Student: The target is an HTH gntR-type domain-containing protein from Actinocatenispora, possibly just one domain: MSIDPDAPEYAWQQLAALIEDRIAGGKYTRRLPSESSFSQEFGLARNTVRRAMEDLRERGLVVTIPQRGTFVKRDN

The starting binder is a nanobody, numbered sequentially along its chain: QVQLVESGGGLVQAGGSLRLSCAASGFTIRNHWIYWYRQAPGKEREWVAAILTARDRTEYADSVKGRFTISRDNAKNTVYLQMNSLKPEDTAVYYCYVLYRGRYWGQGTQVTVSA

The predicted pose of the binder on its target:
Amino acid sequence: MSIDPDAPEYAWQQLAALIEDRIAGGKYTRRLPSESSFSQEFGLARNTVRRAMEDLRERGLVVTIPQRGTFVKRDN
Amino acid sequence: QVQLVESGGGLVQAGGSLRLSCAASGFTIRNHWIYWYRQAPGKEREWVAAILTARDRTEYADSVKGRFTISRDNAKNTVYLQMNSLKPEDTAVYYCYVLYRGRYWGQGTQVTVSA
């Protein structure tokens, strides 16, 4: 799955789904890349990445620990 | 594996109502964005409504706000689109769509609104 700027979904929705897919597929098992790393990898604005991370936190897929990073929640 | 099957389309007079269903299989809808799109003959597919199935968030295209309501029943693994005050310009094939480990579309259900 890739980010398509011409797709009907917002970019943050696409990024959130892509990260969810990477978690489910085992690419991320503990710590996620930083928001700046995602911004660089996908060429997305910081606010877009931040919104995607907010969605993942709201849905309980990740947890952010201050000064330590963002981690996959282990219940799946 | 992942499948979405729409139903509930039909012929209805302007001002009438229809309720569309999107039955999902191969995944649980419990915590995902689920979308309705539509495509009229000769036009591009356009977004209609979206729901984050955790019940906090629904979004609607301006053309359907106040007339359409998206909802879900997680126990039935199903999303609904209640369409009220239908207009001829709502005539289209309606598609359910999920962005979950890929992009998955249903086969669509025809809605025809006669004057």
């Amino acid at each position: 799955m890739s980010i398509d700027p011409d797709a009907p979904e917002y970019a943050w929705q696409q990024l959130a789904a892509l990260i969810e897919d990477r978690i489910a597929g085992g690419k991320y098992t503990r710590r996620l890349p930083s928001e700046s790393s995602f911004s660089q990898e996908f060429g997305l604005a910081r606010n877009t990445v931040r919104r995607a991370m907010e969605d993942l936190r709201e849905r309980g897929l990740v947890v952010t620990i201050p000064q330590r990073g963002t981690f996959v929640k282990r219940d799946n | 594996q992942v499948q979405l099957v729409e139903s509930g389309g039909g012929l209805v007079q302007a001002g009438g109502s229809l309720r569309l269903s999107c039955a999902a299989s191969g995944f649980t809808i419990r915590n995902h964005w689920i979308y309705w799109y539509r495509q009229a003959p000769g036009k591009e597919r356009e977004w209609v409504a979206a729901i984050l199935t955790a019940r906090d968030r629904t979004e609607y295209a301006d053309s359907v706000k106040g007339r359409f309501t998206i909802s879900r029943d997680n126990a039935k693994n199903t999303v609904y689109l209640q369409m009220n005050s239908l207009k001829p310009e709502d005539t289209a094939v309606y598609y359910c769509y999920v962005l979950y480990r890929g992009r998955y579309w249903g086969q669509g259900t025809q809605v025809t609104v006669s004057a």

Tutor: All structures and binding changes here are computed predictions, not measurements.

Student: If N31→D + H32→E + Y100→H were made in the binder, would binding suffer?

Tutor: Yes, predicted binding suffers. Neither design can be placed reliably on the target, so contacts cannot explain why. The starting design remains the template, the best so far, on which each trial builds.

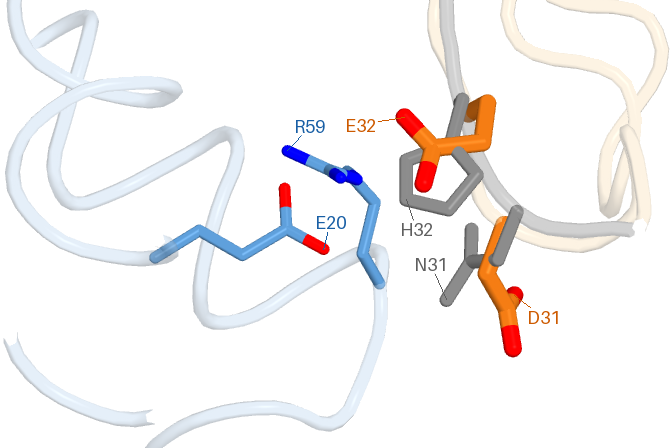
N31→D + H32→E near target E20 and R59, with old side chains gray, new ones orange and target residues blue. Only one of the repeated predictions is pictured each time, with dashes for its possible hydrogen bonds; the description keeps to bonds found in a majority of the models.

Student: Is binding lower or higher after H32→Q + R57→K + Y97→L?

Tutor: Higher, by prediction, and this becomes the template. A defined pose emerges: binder Q32 hydrogen-bonds to target E20, K57 forms a salt bridge with target E58, and L97 rests against target loop residue E9. All three meet acidic residues, but none can be credited alone.

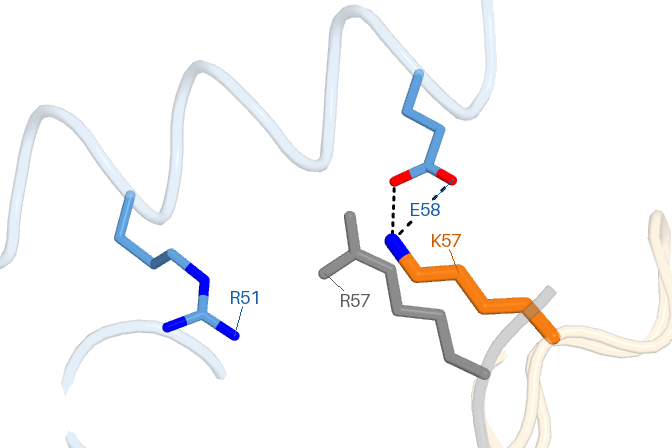
R57→K beside target R51 and E58.

Student: If N31→V + L97→R + Y100→F went in, would the complex be more or less stable?

Tutor: Less stable, as modelled. Binder V31 keeps a backbone hydrogen bond to target R59 but loses asparagine's packing and its bond to that residue's backbone. Binder R97 gains a salt bridge to target E9 while binder R103 loses its own. These losses may outweigh the gains, which include F100 lying against target E20.

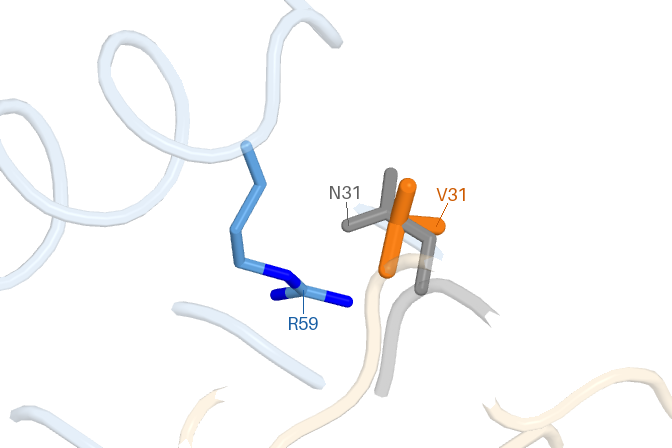
N31→V beside target R59.

Student: Summarise the binding consequence of R30→N + Y35→S.

Tutor: Enhanced predicted binding, so both CDR1 replacements stay. Position 30 has no lasting contact before or after. Y35 packs against and hydrogen-bonds to target Q13, whereas the smaller serine only grazes it. The contacts do not explain the gain.

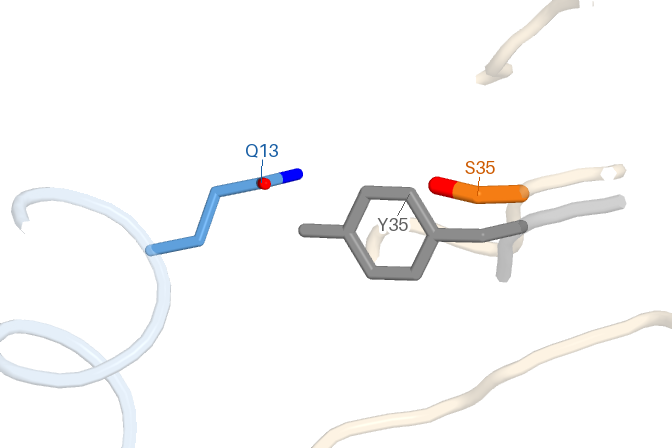
Y35→S beside target Q13.

Student: Would binding suffer with N31→P + L52→R?

Tutor: Yes, predicted binding suffers badly, and no reliable pose remains. In the template, N31 hydrogen-bonds to target R59, and L52 in CDR2 lies against target E58 and R59. Proline lacks both the amide side chain and the backbone NH, while the new arginine may repel R59.

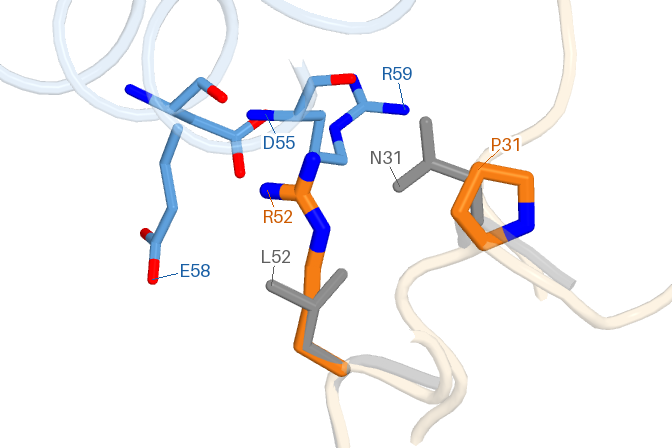
N31→P + L52→R laid onto the template's pose, near target D55, E58 and R59.

Student: Is binding lower or higher after Q32→K + K57→R + L97→Y?

Tutor: Far lower in the prediction, with the binder's placement now uncertain. This trial alters the residues meeting target E20, E58 and E9 at once, returning two to their starting identities, so the blame cannot be divided.

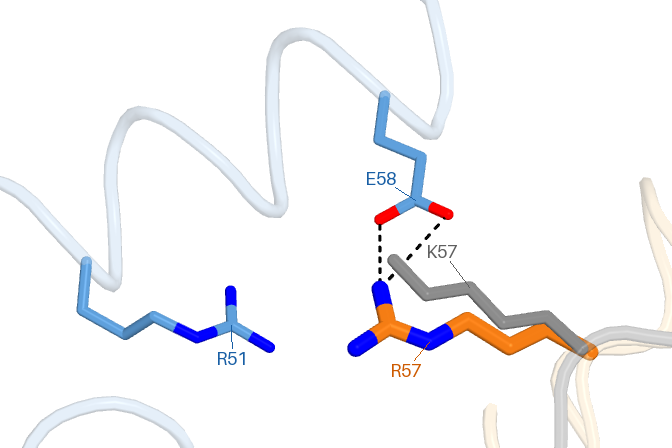
K57→R beside target R51 and E58.

Student: With A54→L + D56→G, would the complex be more or less stable?

Tutor: More stable, as computed, and the template takes both. In CDR2, L54 just reaches target E58 and R59, where alanine has no steady contact. Position 56 stays off the target, and binder R55 loses its salt bridge to E58. Extra nonpolar surface or one less negative charge might help, but the contacts say little.

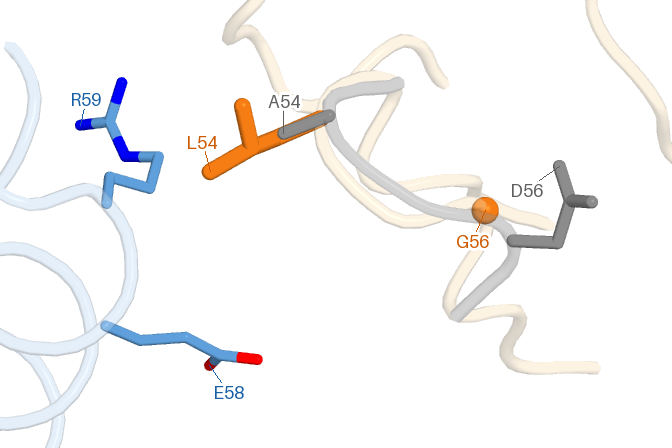
A54→L + D56→G near target E58 and R59.

Student: Summarise what N30→S + Q32→R + L97→Y does to binding.

Tutor: Greatly reduced predicted binding, without a dependable pose. The template's N30 makes no steady contact, so the likelier causes are replacing the glutamine that bonds to target E20, or putting a bulky ring where leucine meets target E9.

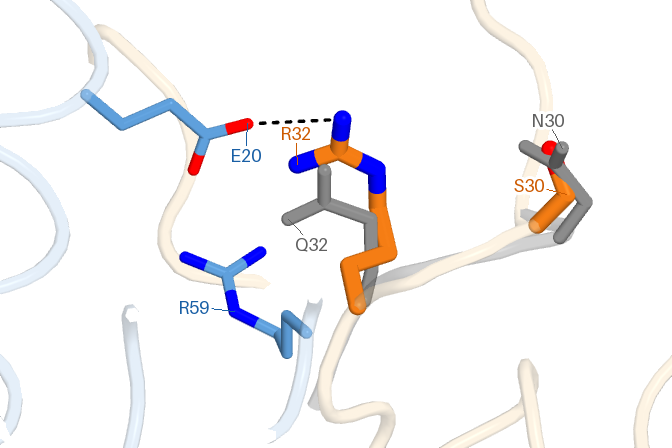
N30→S + Q32→R near target E20 and R59.

Student: If L54→A + R55→W + L99→I were made, would binding suffer?

Tutor: Yes, it is predicted to suffer severely, and the pose becomes unclear. Binder L99 in CDR3 nestles among target M1, E9, Q13, Q14 and A17, where isoleucine, branching nearer the backbone, may fit poorly. But the trial also shortens binder L54 and replaces R55, which hydrogen-bonds to the backbone of target E58.

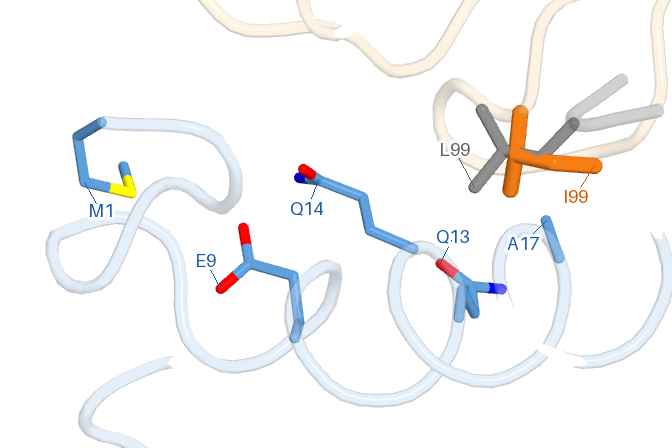
L99→I among target M1, E9, Q13, Q14 and A17.

Student: Is binding lower or higher after N31→D + L97→F?

Tutor: Much lower, as modelled, with no trustworthy placement. Aspartate resembles asparagine in shape, but its side chain cannot donate a hydrogen bond to the backbone of target R59. Phenylalanine again puts a ring where leucine touches target E9. Either could be responsible.

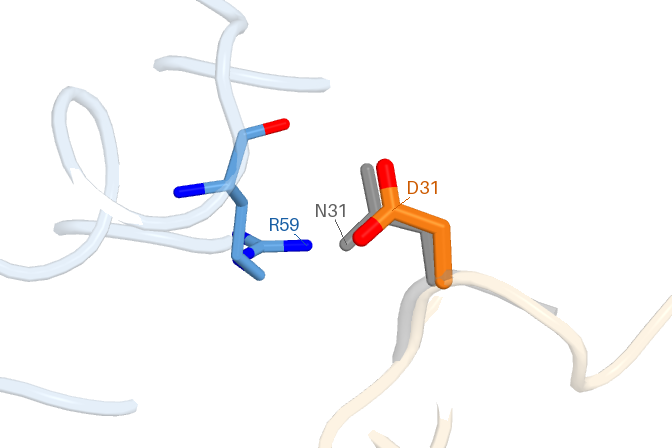
N31→D laid onto the template's pose, beside target R59.

Student: If R55→N + K57→R + Y100→F went in, would the complex be more or less stable?

Tutor: More stable, by prediction, and all three carry forward. Binder N55 hydrogen-bonds to target E58, whose backbone the old arginine bonds to. R57 keeps the salt bridge to E58 despite lying near the target's positive R51. F100 settles against target E20, which tyrosine only brushes. Both K57→R and Y100→F appear in earlier losing trials, so a loss does not condemn every replacement in it.

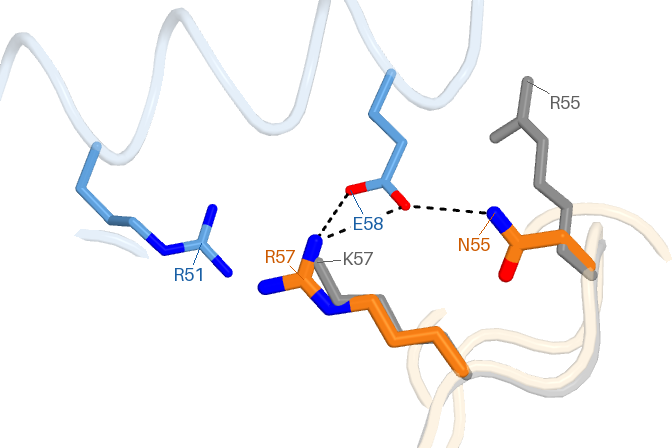
R55→N + K57→R near target R51 and E58.

Student: Summarise the binding consequence of N55→H + R57→D.

Tutor: Sharply reduced predicted binding, and no settled pose. Both template residues hold target E58. Aspartate puts a negative charge where that glutamate has a positive partner, probably trading attraction for repulsion, and histidine may not reproduce asparagine's hydrogen bond.

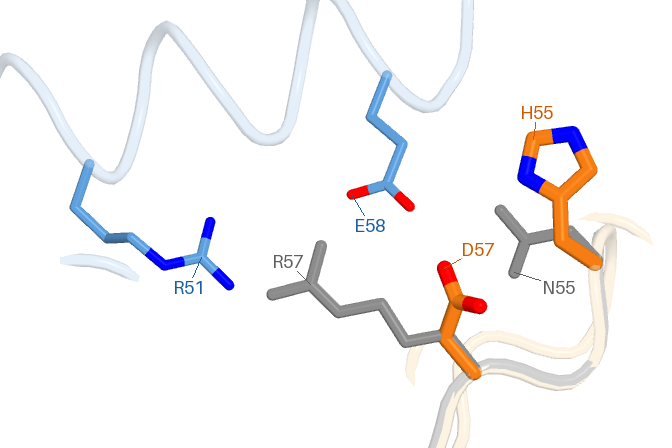
N55→H + R57→D laid onto the template's pose, near target R51 and E58.

Student: Would binding suffer with R57→L + L99→N?

Tutor: Yes, computed binding falls steeply, and the binder cannot be placed with confidence. Leucine cannot form the salt bridge to target E58, and polar asparagine is probably a poor substitute for L99 against target M1, A17 and their neighbours.

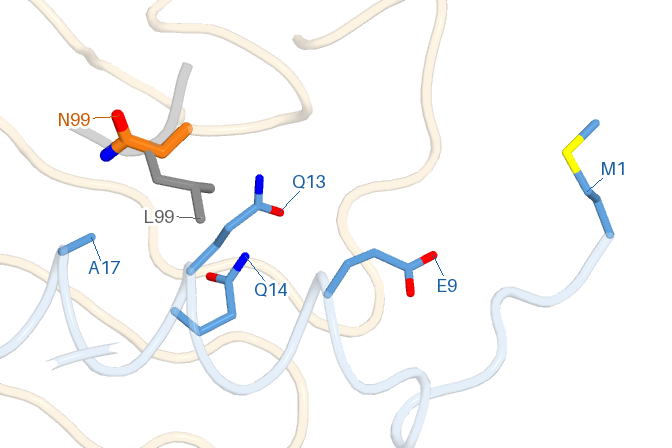
L99→N among target M1, E9, Q13, Q14 and A17.

Student: Is binding lower or higher after N31→D + L52→P + N55→S?

Tutor: Far lower, the prediction says, with the pose unresolved. All three template residues grip target E58 or R59. Aspartate loses a hydrogen-bond donor, proline may distort CDR2 while giving up leucine's packing, and serine may be too short to reach E58.

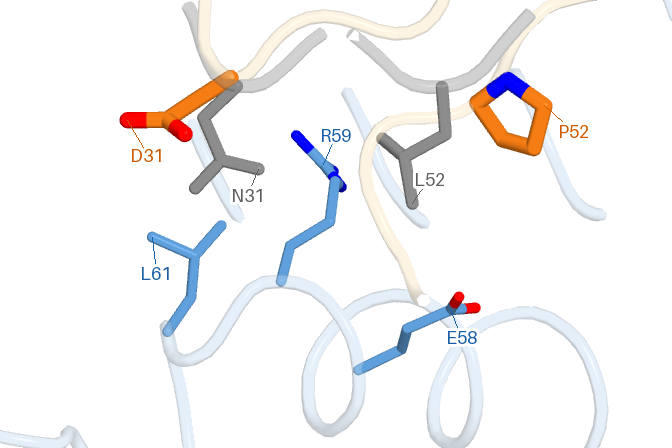
N31→D + L52→P laid onto the template's pose, near target E58, R59 and L61.

Student: With R101→Q + R103→K, would the complex be more or less stable?

Tutor: Less stable, as modelled. Binder position 101 only skims target D21 either way. K103 keeps the packing and salt bridge with target E9 but loses arginine's hydrogen bond to target Q14. Binder L99 and F100 also lose packing, though framework Y37 gains some. Charge alone seems insufficient at 103, where arginine's broad tip can serve two partners.

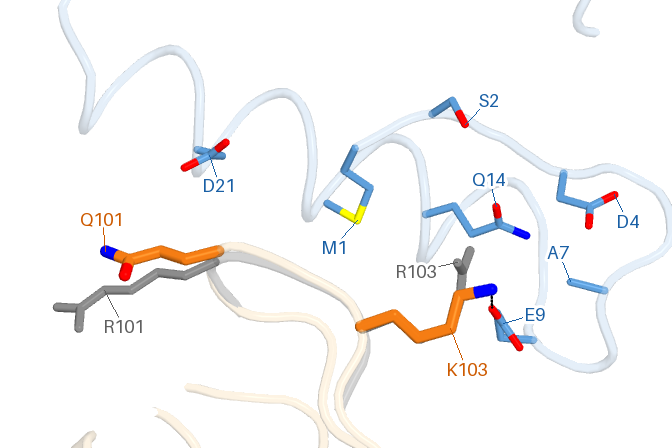
R101→Q + R103→K near target residues including E9, Q14 and D21.

Student: Summarise what R57→K + L97→Y does to binding.

Tutor: Greatly reduced predicted binding, although a pose survives. K57 keeps the bridge to target E58, and Y97 even adds a hydrogen bond to target E9. Yet binder L99, F100 and R103 lose packing against target Q13, E20 and E9, respectively. Since lysine serves at 57 in earlier templates, the likelier cause is tyrosine unsettling CDR3.

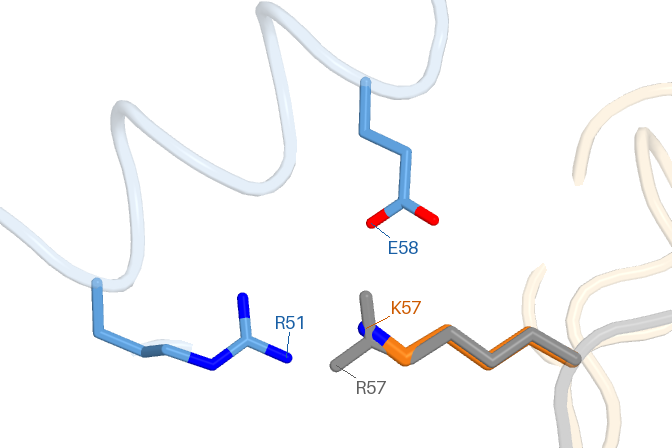
R57→K beside target R51 and E58.

Student: If N31→D + W33→E + F100→M were made, would binding suffer?

Tutor: Yes, predicted binding suffers heavily, leaving no credible pose. Binder W33 in CDR1 lies against target W12 and hydrogen-bonds to target D55. Glutamate removes the ring and may repel that aspartate. The residues meeting target R59 and E20 change too, so the cause may be shared.

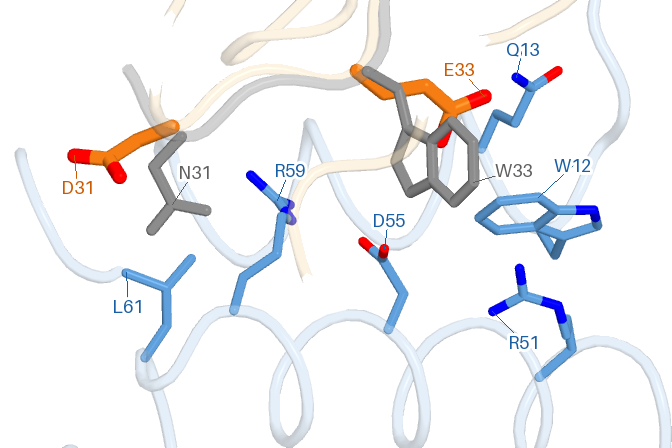
N31→D + W33→E laid onto the template's pose, near target residues including W12, D55 and R59.

Student: Which design is best overall?

Tutor: The template carrying R30→N + H32→Q + Y35→S + A54→L + R55→N + D56→G + Y97→L + Y100→F, with position 57 back at arginine. It is predicted to bind far better than the start, through a confidently modelled interface: QVQLVESGGGLVQAGGSLRLSCAASGFTINNQWISWYRQAPGKEREWVAAILTLNGRTEYADSVKGRFTISRDNAKNTVYLQMNSLKPEDTAVYYCLVLFRGRYWGQGTQVTVSA

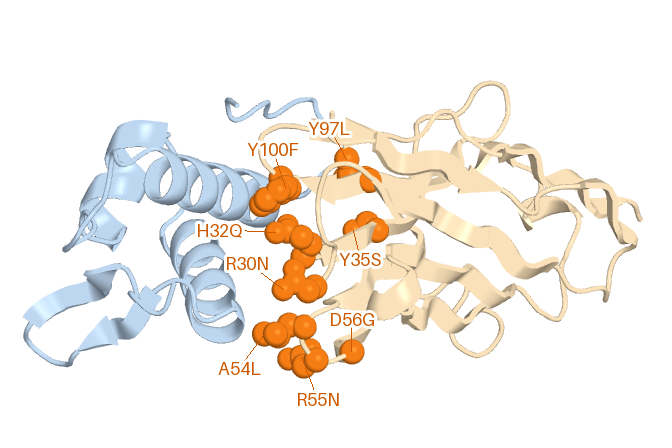
The whole final complex, target pale blue and binder pale orange, with side chains that differ from the start as orange spheres.

Student: What does this target want from a binder?

Tutor: Around the target's helical E58 and R59, the predictions favor hydrogen-bonding asparagines at binder positions 31 and 55, leucines at 52 and 54, and a positive charge at 57. They favor tryptophan at 33 for target W12 and D55, and glutamine at 32 with phenylalanine at 100 for target E20.

Around target E9 and the following helix, they favor leucines at 97 and 99 and arginine at 103, while the binder's framework Y37 and W105 cover target P8.

They disfavor aromatic rings at 97, acids at 31, 33 or 57, and prolines at 31 or 52. Every trial combines replacements, so each of these preferences is an inference.